Engineer: The surface this antibody Fv covers is one face of a helix, the loop after it, and nearby strand residues. The target is a YlxR domain-containing protein from Cyanobacteriota.

Target sequence: MSRLPQGYRRCIACRRLAHRQEFWRVIRLASTGAIALDQGEGRSAYLCPTVACFNQGRRKNRLGRALRSAIPDSVWVALEARLSVTICPSLSEGSDG

Starting Fv: VH: EVQLVQSGAEVKKPGESLKISCKGSGYSFTRYWIGWVRQMPGKGLEWMGIIHPGNSGTRYSPSFQGQVTISADKSITTAYLQWSSLKASDTAMYYCARLGSSGGAYAFALWGQGTLVTVSS VL: DIVMTQTPLSSPVTLGQPASISCRSSQSGGSSIDLYRSSWLQQRPGQPPRLLIYELVFLASGVPDRFSGSGAGTDFTLKISRVEAEDVGVYYCMQYLKNTVTFGGGTKVEIK

This is the structural model for those sequences.
Amino acid sequence: MSRLPQGYRRCIACRRLAHRQEFWRVIRLASTGAIALDQGEGRSAYLCPTVACFNQGRRKNRLGRALRSAIPDSVWVALEARLSVTICPSLSEGSDG
Amino acid sequence: EVQLVQSGAEVKKPGESLKISCKGSGYSFTRYWIGWVRQMPGKGLEWMGIIHPGNSGTRYSPSFQGQVTISADKSITTAYLQWSSLKASDTAMYYCARLGSSGGAYAFALWGQGTLVTVSS
Amino acid sequence: DIVMTQTPLSSPVTLGQPASISCRSSQSGGSSIDLYRSSWLQQRPGQPPRLLIYELVFLASGVPDRFSGSGAGTDFTLKISRVEAEDVGVYYCMQYLKNTVTFGGGTKVEIK
Repeated sequence: MSRLPQGYRRCIACRRLAHRQEFWRVIRLASTGAIALDQGEGRSAYLCPTVACFNQGRRKNRLGRALRSAIPDSVWVALEARLSVTICPSLSEGSDG
Repeated sequence: EVQLVQSGAEVKKPGESLKISCKGSGYSFTRYWIGWVRQMPGKGLEWMGIIHPGNSGTRYSPSFQGQVTISADKSITTAYLQWSSLKASDTAMYYCARLGSSGGAYAFALWGQGTLVTVSS
Repeated sequence: DIVMTQTPLSSPVTLGQPASISCRSSQSGGSSIDLYRSSWLQQRPGQPPRLLIYELVFLASGVPDRFSGSGAGTDFTLKISRVEAEDVGVYYCMQYLKNTVTFGGGTKVEIK
């Protein structure tokens, strides 16, 4: 059994190990069961911000299975919108203190 | 905690130079774009430009290109907005804000408290 | 250039009643995902702006669920289900498209 270094996570699609700030974070909120992005308390899944991992995470309901919840289409459209922006591809973790 | 803290209010005369600052703390400064936003008295918000402190990439609004300089010093986690020659029309509140959140969202989730700049004879 | 037309300019609302604020982006024919680069800001009197809604529909941290966002085509809307006294202020829509940030002109929400 291996434990992740503090602050490190694995992409749900490609299994790449990296610091959580390098991933998209999708959360099933403990308080409501709703699916949120980026911040919140609850079961979380992490995904590389790449076309390949986006497609893989959607395929075979990988993200929904990881969160034990249906993933609204609005979540997929929002993540897709992030991929098509032409600004620097750096990922940002603004709400983690 | 996670915050942007701006330099204090400025009172200047036309023709003077000015450099105001925005210090980020509690987060990885080099990973997020910092934007500057002007709000003239009683008016709405105007985007001036953005900088990525990690690679110094900078984008200006066409209205502000050549009018101001946006820069950053990552060693002290600080972004700057500067004028070489102020005009009375530069009188306004200036905000810095962090663009992006966890996962690459492109919204201003974190705002500085503002720096009031008054330019008068 | 993208122009954001925000309506109404002023929204006086009875306490506890709903409010609705709309923005229209001047861009046309683009991808349907452009709306998900839209956000809403609140600016209370004397305070810096605060993020309310990002990527069209997601609440920012600490924002109560009486706020909601929606949109279709080039139009998007902020709704407050029951206006409280603390909701007084100016609301701005925003889009981040083509490496530029565009703000709407603002809507003043006030209690009548």

Numbering is sequential along each chain and follows no antibody scheme. How do the two sit together?

Analyst: The light chain lies along the target helix from Ser74 to Ser84 and reaches target Leu37 and Asp38. Aromatic residues from both chains meet target Ile87 in the loop, while heavy CDR-H3 reaches the strand at target Trp24. All structures and outcomes here are computed rather than measured, with each mutation's effect inferred from how a model rates the predicted interface.

Engineer: What does heavy p.Gly103Leu do in CDR-H3?

Analyst: Predicted affinity is higher, and this candidate becomes the current lead. Glycine offers only a backbone hydrogen bond to target Trp24. Leucine keeps that bond and, in a shifted pose, rests against target Trp24 and Pro49. Covering those nonpolar rings probably explains the gain.

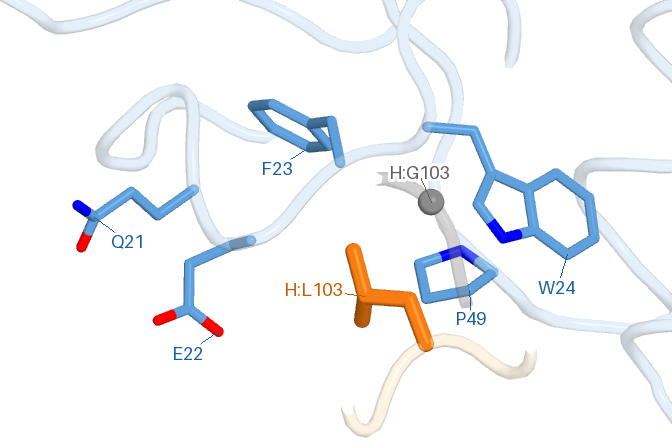
Heavy p.Gly103Leu near target Trp24 and Pro49, with the old binder laid onto the new pose, the old residue gray, the new one orange and target residues blue. Only one of the repeated predictions is pictured each time, with dashes for its possible hydrogen bonds; only those that persist from model to model count as bonds in the text.

Engineer: And light p.Arg37Lys, in CDR-L1?

Analyst: Computed binding is about the same, so arginine stays. Both side chains lie against target Ala81. Arginine hydrogen-bonds to that residue's backbone, whereas lysine bonds to target Ser84. Either long, positively charged donor seems to suit this end of the helix.

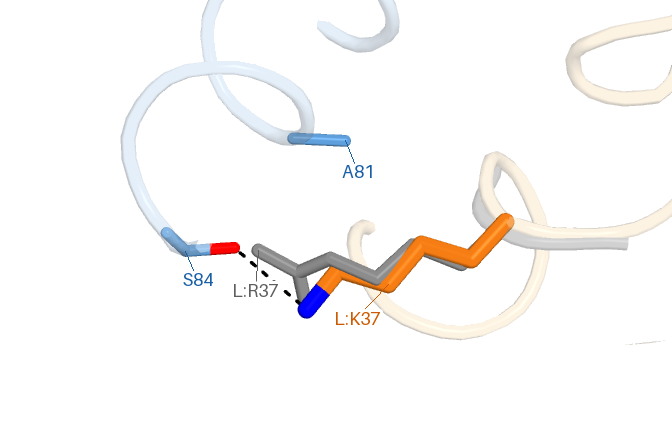
Light p.Arg37Lys beside target Ala81 and Ser84.

Engineer: How about heavy p.Arg31His, in CDR-H1?

Analyst: The calculation has no real preference, and the current lead stands. Arginine only grazes target Gln21 and Glu22 in this pose, and histidine makes no lasting contact, so there appears to be little to lose.

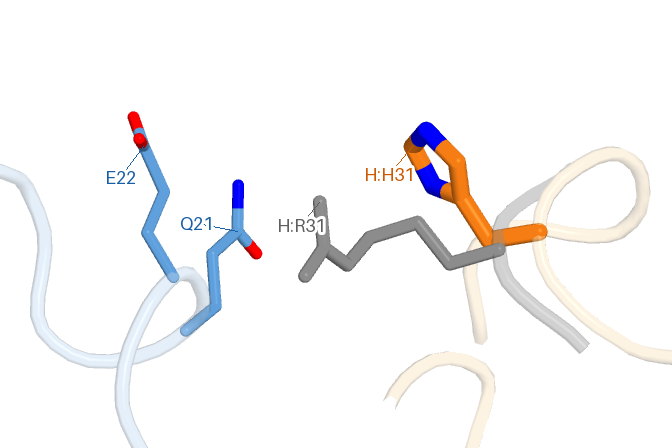
Heavy p.Arg31His near target Gln21 and Glu22.

Engineer: What comes of light p.Lys98Gln, in CDR-L3?

Analyst: It is favored by the calculation and joins the current lead. Neither residue holds a contact with the target. The pose shifts, and heavy Tyr106 and light Arg37 settle against target Val85, but no contact at the mutated position explains the result.

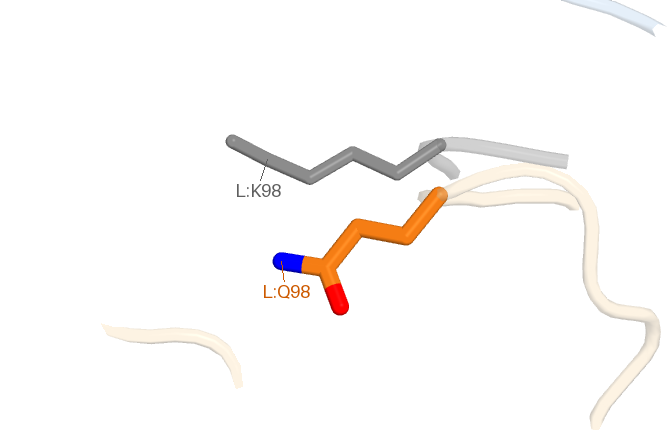
Light p.Lys98Gln, with no target residue close enough to draw.

Engineer: What about light p.Glu55Gln, in CDR-L2?

Analyst: Predicted affinity is lower, so glutamate stays. Glutamine still touches target Ala78 and hydrogen-bonds to its backbone, but the salt bridge to target Arg82 becomes an ordinary hydrogen bond. The pose also shifts, and heavy Arg31 loses the salt bridge it has with target Glu22 in the current lead. The new bonds apparently cannot replace the charge pairs.

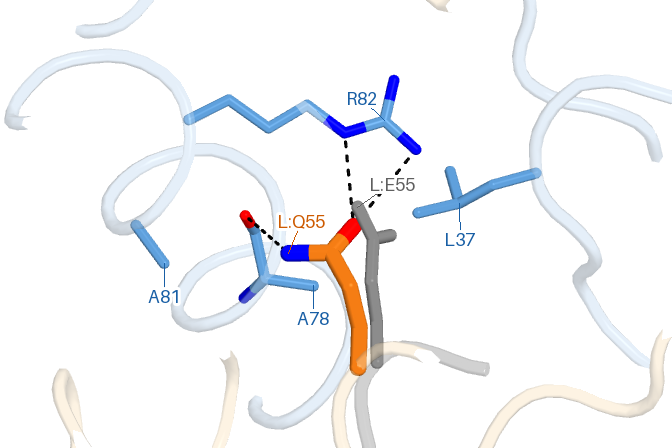
Light p.Glu55Gln among target Leu37, Ala78, Ala81 and Arg82.

Engineer: How does heavy p.Trp33Arg fare in CDR-H1?

Analyst: Computed binding goes down, and tryptophan is retained. Its ring lies against target Ile87 and Cys88. With arginine the pose moves, and both it and heavy His52 touch target Leu91 instead. A broad aromatic face likely fits that nonpolar stretch of loop better than a flexible, charged chain.

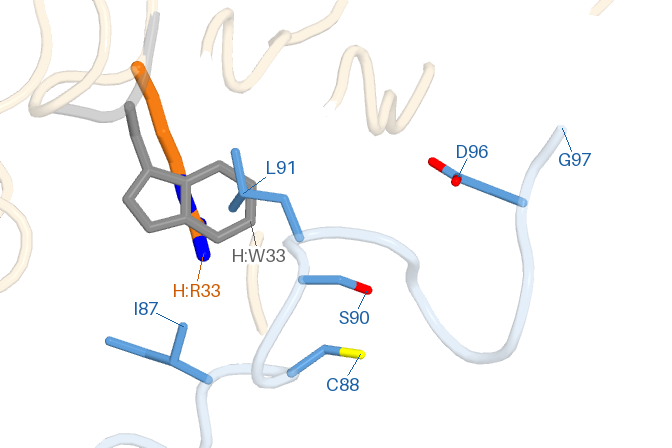
Heavy p.Trp33Arg with target Ile87, Cys88, Ser90 and Leu91.

Engineer: And heavy p.Ala105Tyr, in CDR-H3?

Analyst: Predicted affinity is essentially unchanged, so the current lead keeps alanine. Alanine just brushes target Arg82, and tyrosine, in a shifted pose, only skims target Asp38 and Ile87. The larger ring finds no firm contact.

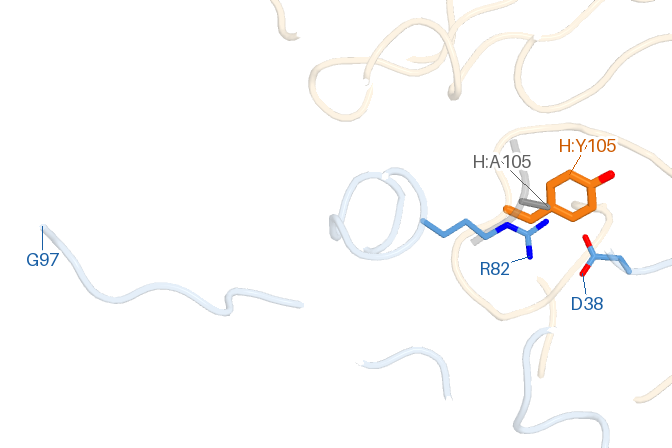
Heavy p.Ala105Tyr near target Asp38 and Arg82.

Engineer: What happens with heavy p.Ser101Ala/light p.Arg37Leu, in CDR-H3 and CDR-L1?

Analyst: The pair is strongly disfavored by the calculation, and neither is kept. Heavy Ser101 has faint contact with target Asp38 and Arg82, which alanine lacks. Light Leu37 still touches target Ala81 and Val85 but cannot make arginine's hydrogen bonds to the Ala81 backbone and Ser84. Heavy Arg31 also loses its bond to target Gln21, and heavy Leu103 its contact with target Phe23. Lost polar contacts may matter, but this candidate cannot separate the two mutations.

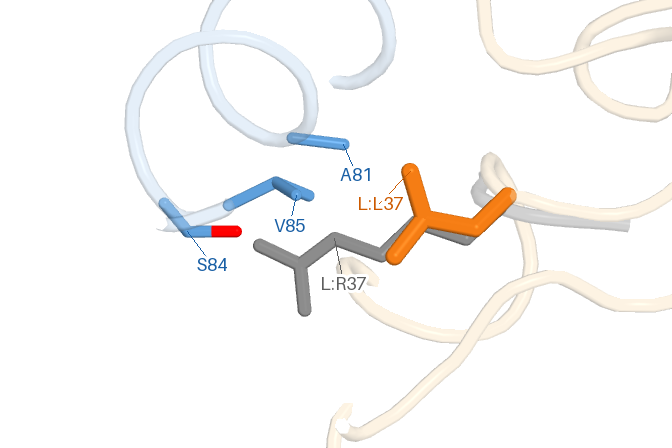
Light p.Arg37Leu beside target Ala81, Ser84 and Val85.

Engineer: What does heavy p.Leu103Arg give?

Analyst: Lower predicted affinity, so leucine remains. In the current lead it nestles among target Glu22, Phe23, Trp24 and Pro49. Arginine keeps the backbone bond to Trp24 and the Pro49 contact, and forms a salt bridge with Glu22, but leaves both aromatic residues. As the pose shifts, heavy Arg31 also lets go of target Gln21. Nonpolar coverage seems worth more here than a charge pair.

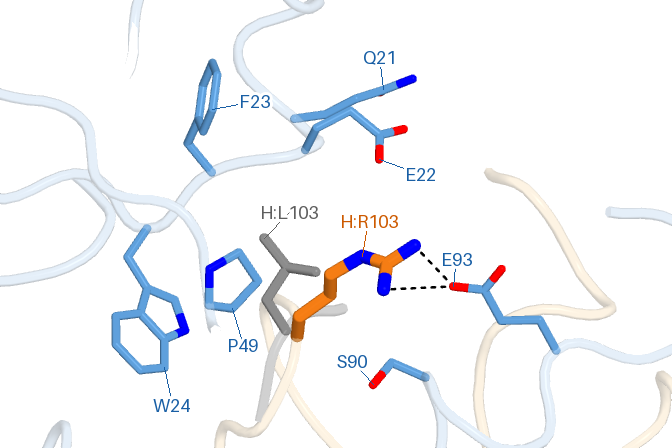
Heavy p.Leu103Arg among target Glu22, Phe23, Trp24 and Pro49.

Engineer: And heavy p.Leu103Gln at the same position?

Analyst: Computed binding goes down sharply, and the current lead is unchanged. Glutamine hydrogen-bonds to the target Gln21 backbone, touches Glu22 and Pro49, and keeps the backbone bond to Trp24. Like arginine, it gives up the packing against target Phe23 and Trp24. The pose moves, and heavy Arg31 loses its bonds to target Gln21 and Glu22. This again suggests a patch suited to a hydrophobic side chain.

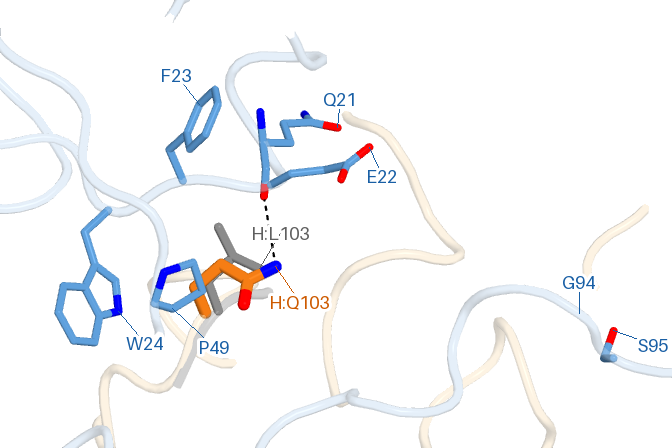
Heavy p.Leu103Gln among target Gln21, Glu22, Phe23, Trp24 and Pro49.

Engineer: How about light p.Ser32Arg, in CDR-L1?

Analyst: Computed binding goes up, and the mutation is carried forward. Serine has no stable contact, whereas arginine forms a salt bridge with target Asp73 and lies along Val77. Its length and charge plausibly extend the interface to the start of the helix, outweighing the contact lost between light Arg37 and target Val85.

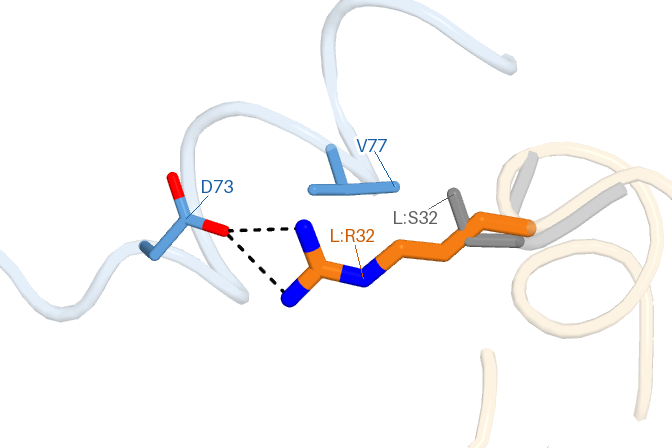
Light p.Ser32Arg with target Asp73 and Val77.

Engineer: What about heavy p.Gly104Val, in CDR-H3?

Analyst: The calculation disfavors it, so glycine stays. Glycine sits at the fringe of target Arg82 and Val85, and valine finds no steady partner. The pose shifts, adding contacts elsewhere with target Val85 and Ile87. However, heavy Leu103 loses target Phe23 and its backbone bond to Trp24, and heavy Tyr106 loses a bond to the target Ala81 backbone. A branched residue may keep the loop from placing its neighbors well.

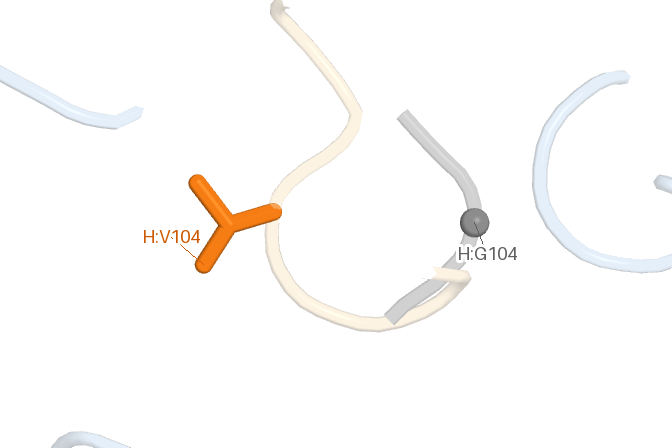
Heavy p.Gly104Val, with the old binder laid onto the new pose and no target residue close enough to draw.

Engineer: What follows from heavy p.Leu103Gly/light p.Phe58Tyr, in CDR-H3 and CDR-L2?

Analyst: Predicted affinity is much lower, and both are dropped. In the shifted pose, heavy Gly103 retains none of leucine's contacts, even the backbone bond. Light Tyr58 keeps target Leu37 but loses phenylalanine's contacts with Val75 and Ala78. The earlier comparison of glycine and leucine suggests that removing leucine contributes. The added hydroxyl may also suit its nonpolar surroundings poorly, but its effect is not isolated.

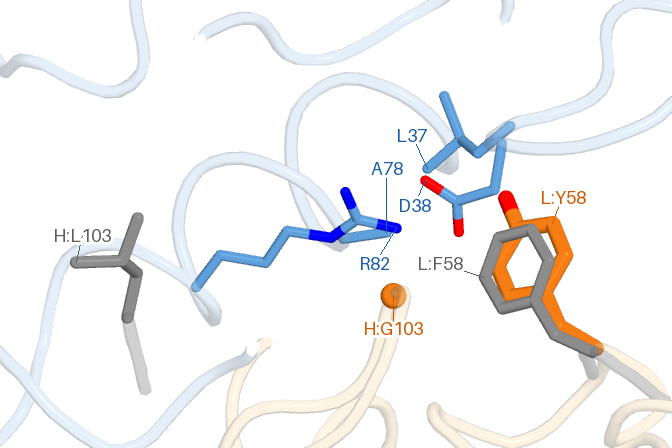
Heavy p.Leu103Gly/light p.Phe58Tyr with target Leu37, Asp38, Ala78 and Arg82, the old binder laid onto the new pose.

Engineer: And light p.Arg37Leu by itself?

Analyst: Computed binding goes down, so arginine is kept. Leucine rests on target Ala81 and Val85 without the hydrogen bonds to the Ala81 backbone and Ser84, and heavy Tyr106 also loses its bond to Ala81. Since lysine is tolerated, a positively charged donor is probably what counts. The drop is smaller than with heavy p.Ser101Ala included, hinting that the serine matters too, though the current lead differs between those comparisons.

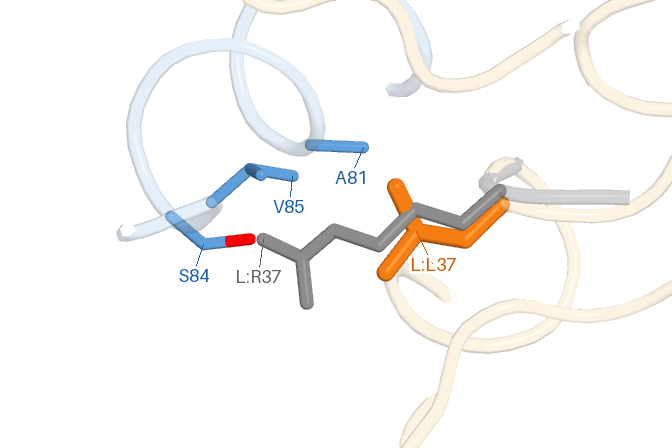
Light p.Arg37Leu near target Ala81, Ser84 and Val85.

Engineer: How does heavy p.Gly100Tyr/light p.Val101Phe fare, in CDR-H3 and CDR-L3?

Analyst: The pair is favored by the calculation and becomes the current lead. Neither original residue has a steady target contact. Heavy Tyr100 hydrogen-bonds to the target Leu37 backbone, lies against Asp38 and Gln39, and bonds to Gln39 through its own backbone. Light Phe101 meets target Ile87, as heavy Ile50 now does, while heavy Tyr106 loses its bond to target Ala81. Both rings plausibly fill unused space, but neither can be credited alone.

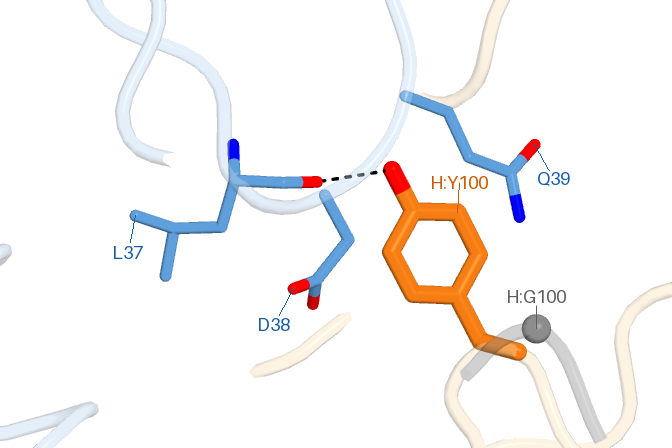
Heavy p.Gly100Tyr beside target Leu37, Asp38 and Gln39.

Engineer: Which candidate ranks highest overall?

Analyst: That one, with a confidently modelled interface and much higher predicted affinity than the start. It carries heavy p.Gly100Tyr/p.Gly103Leu and light p.Ser32Arg/p.Lys98Gln/p.Val101Phe.

Its sequence: VH: EVQLVQSGAEVKKPGESLKISCKGSGYSFTRYWIGWVRQMPGKGLEWMGIIHPGNSGTRYSPSFQGQVTISADKSITTAYLQWSSLKASDTAMYYCARLYSSLGAYAFALWGQGTLVTVSS VL: DIVMTQTPLSSPVTLGQPASISCRSSQSGGSRIDLYRSSWLQQRPGQPPRLLIYELVFLASGVPDRFSGSGAGTDFTLKISRVEAEDVGVYYCMQYLQNTFTFGGGTKVEIK

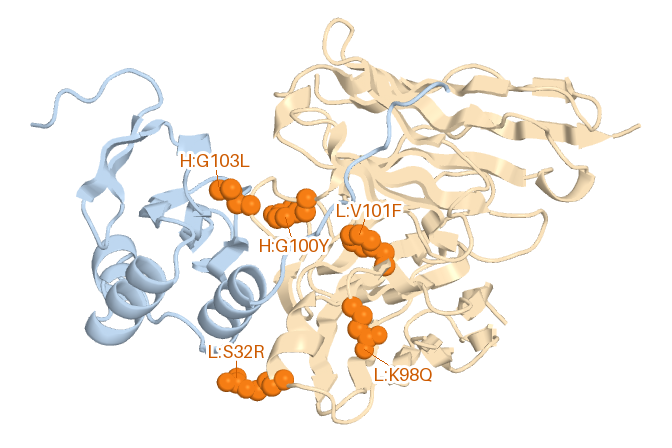
The whole final complex, with the target pale blue, the binder pale orange and side chains that differ from the start as orange spheres.

Engineer: So what does this target want from a binder?

Analyst: The predictions favor nonpolar cover in two places: leucine at heavy 103 against target Phe23, Trp24 and Pro49, and aromatic rings around target Ile87, from heavy Trp33 and Tyr106 and light Tyr96. Light Phe101 joins that cluster and is favored jointly with heavy Tyr100, which reaches target Leu37 to Gln39.

Along the helix, where light Ile33, Tyr36 and Phe58 supply packing, they favor matched polar partners: light Arg32 for target Asp73, light Glu55 for target Arg82, and arginine or lysine at light 37 for target Ala81 and Ser84. Light Gln98 is also preferred, for no evident direct reason.

They argue against glycine or polar side chains at heavy 103, branching at heavy 104, arginine in place of heavy Trp33, neutralizing light Glu55, and removing the hydrogen-bond donor at light 37.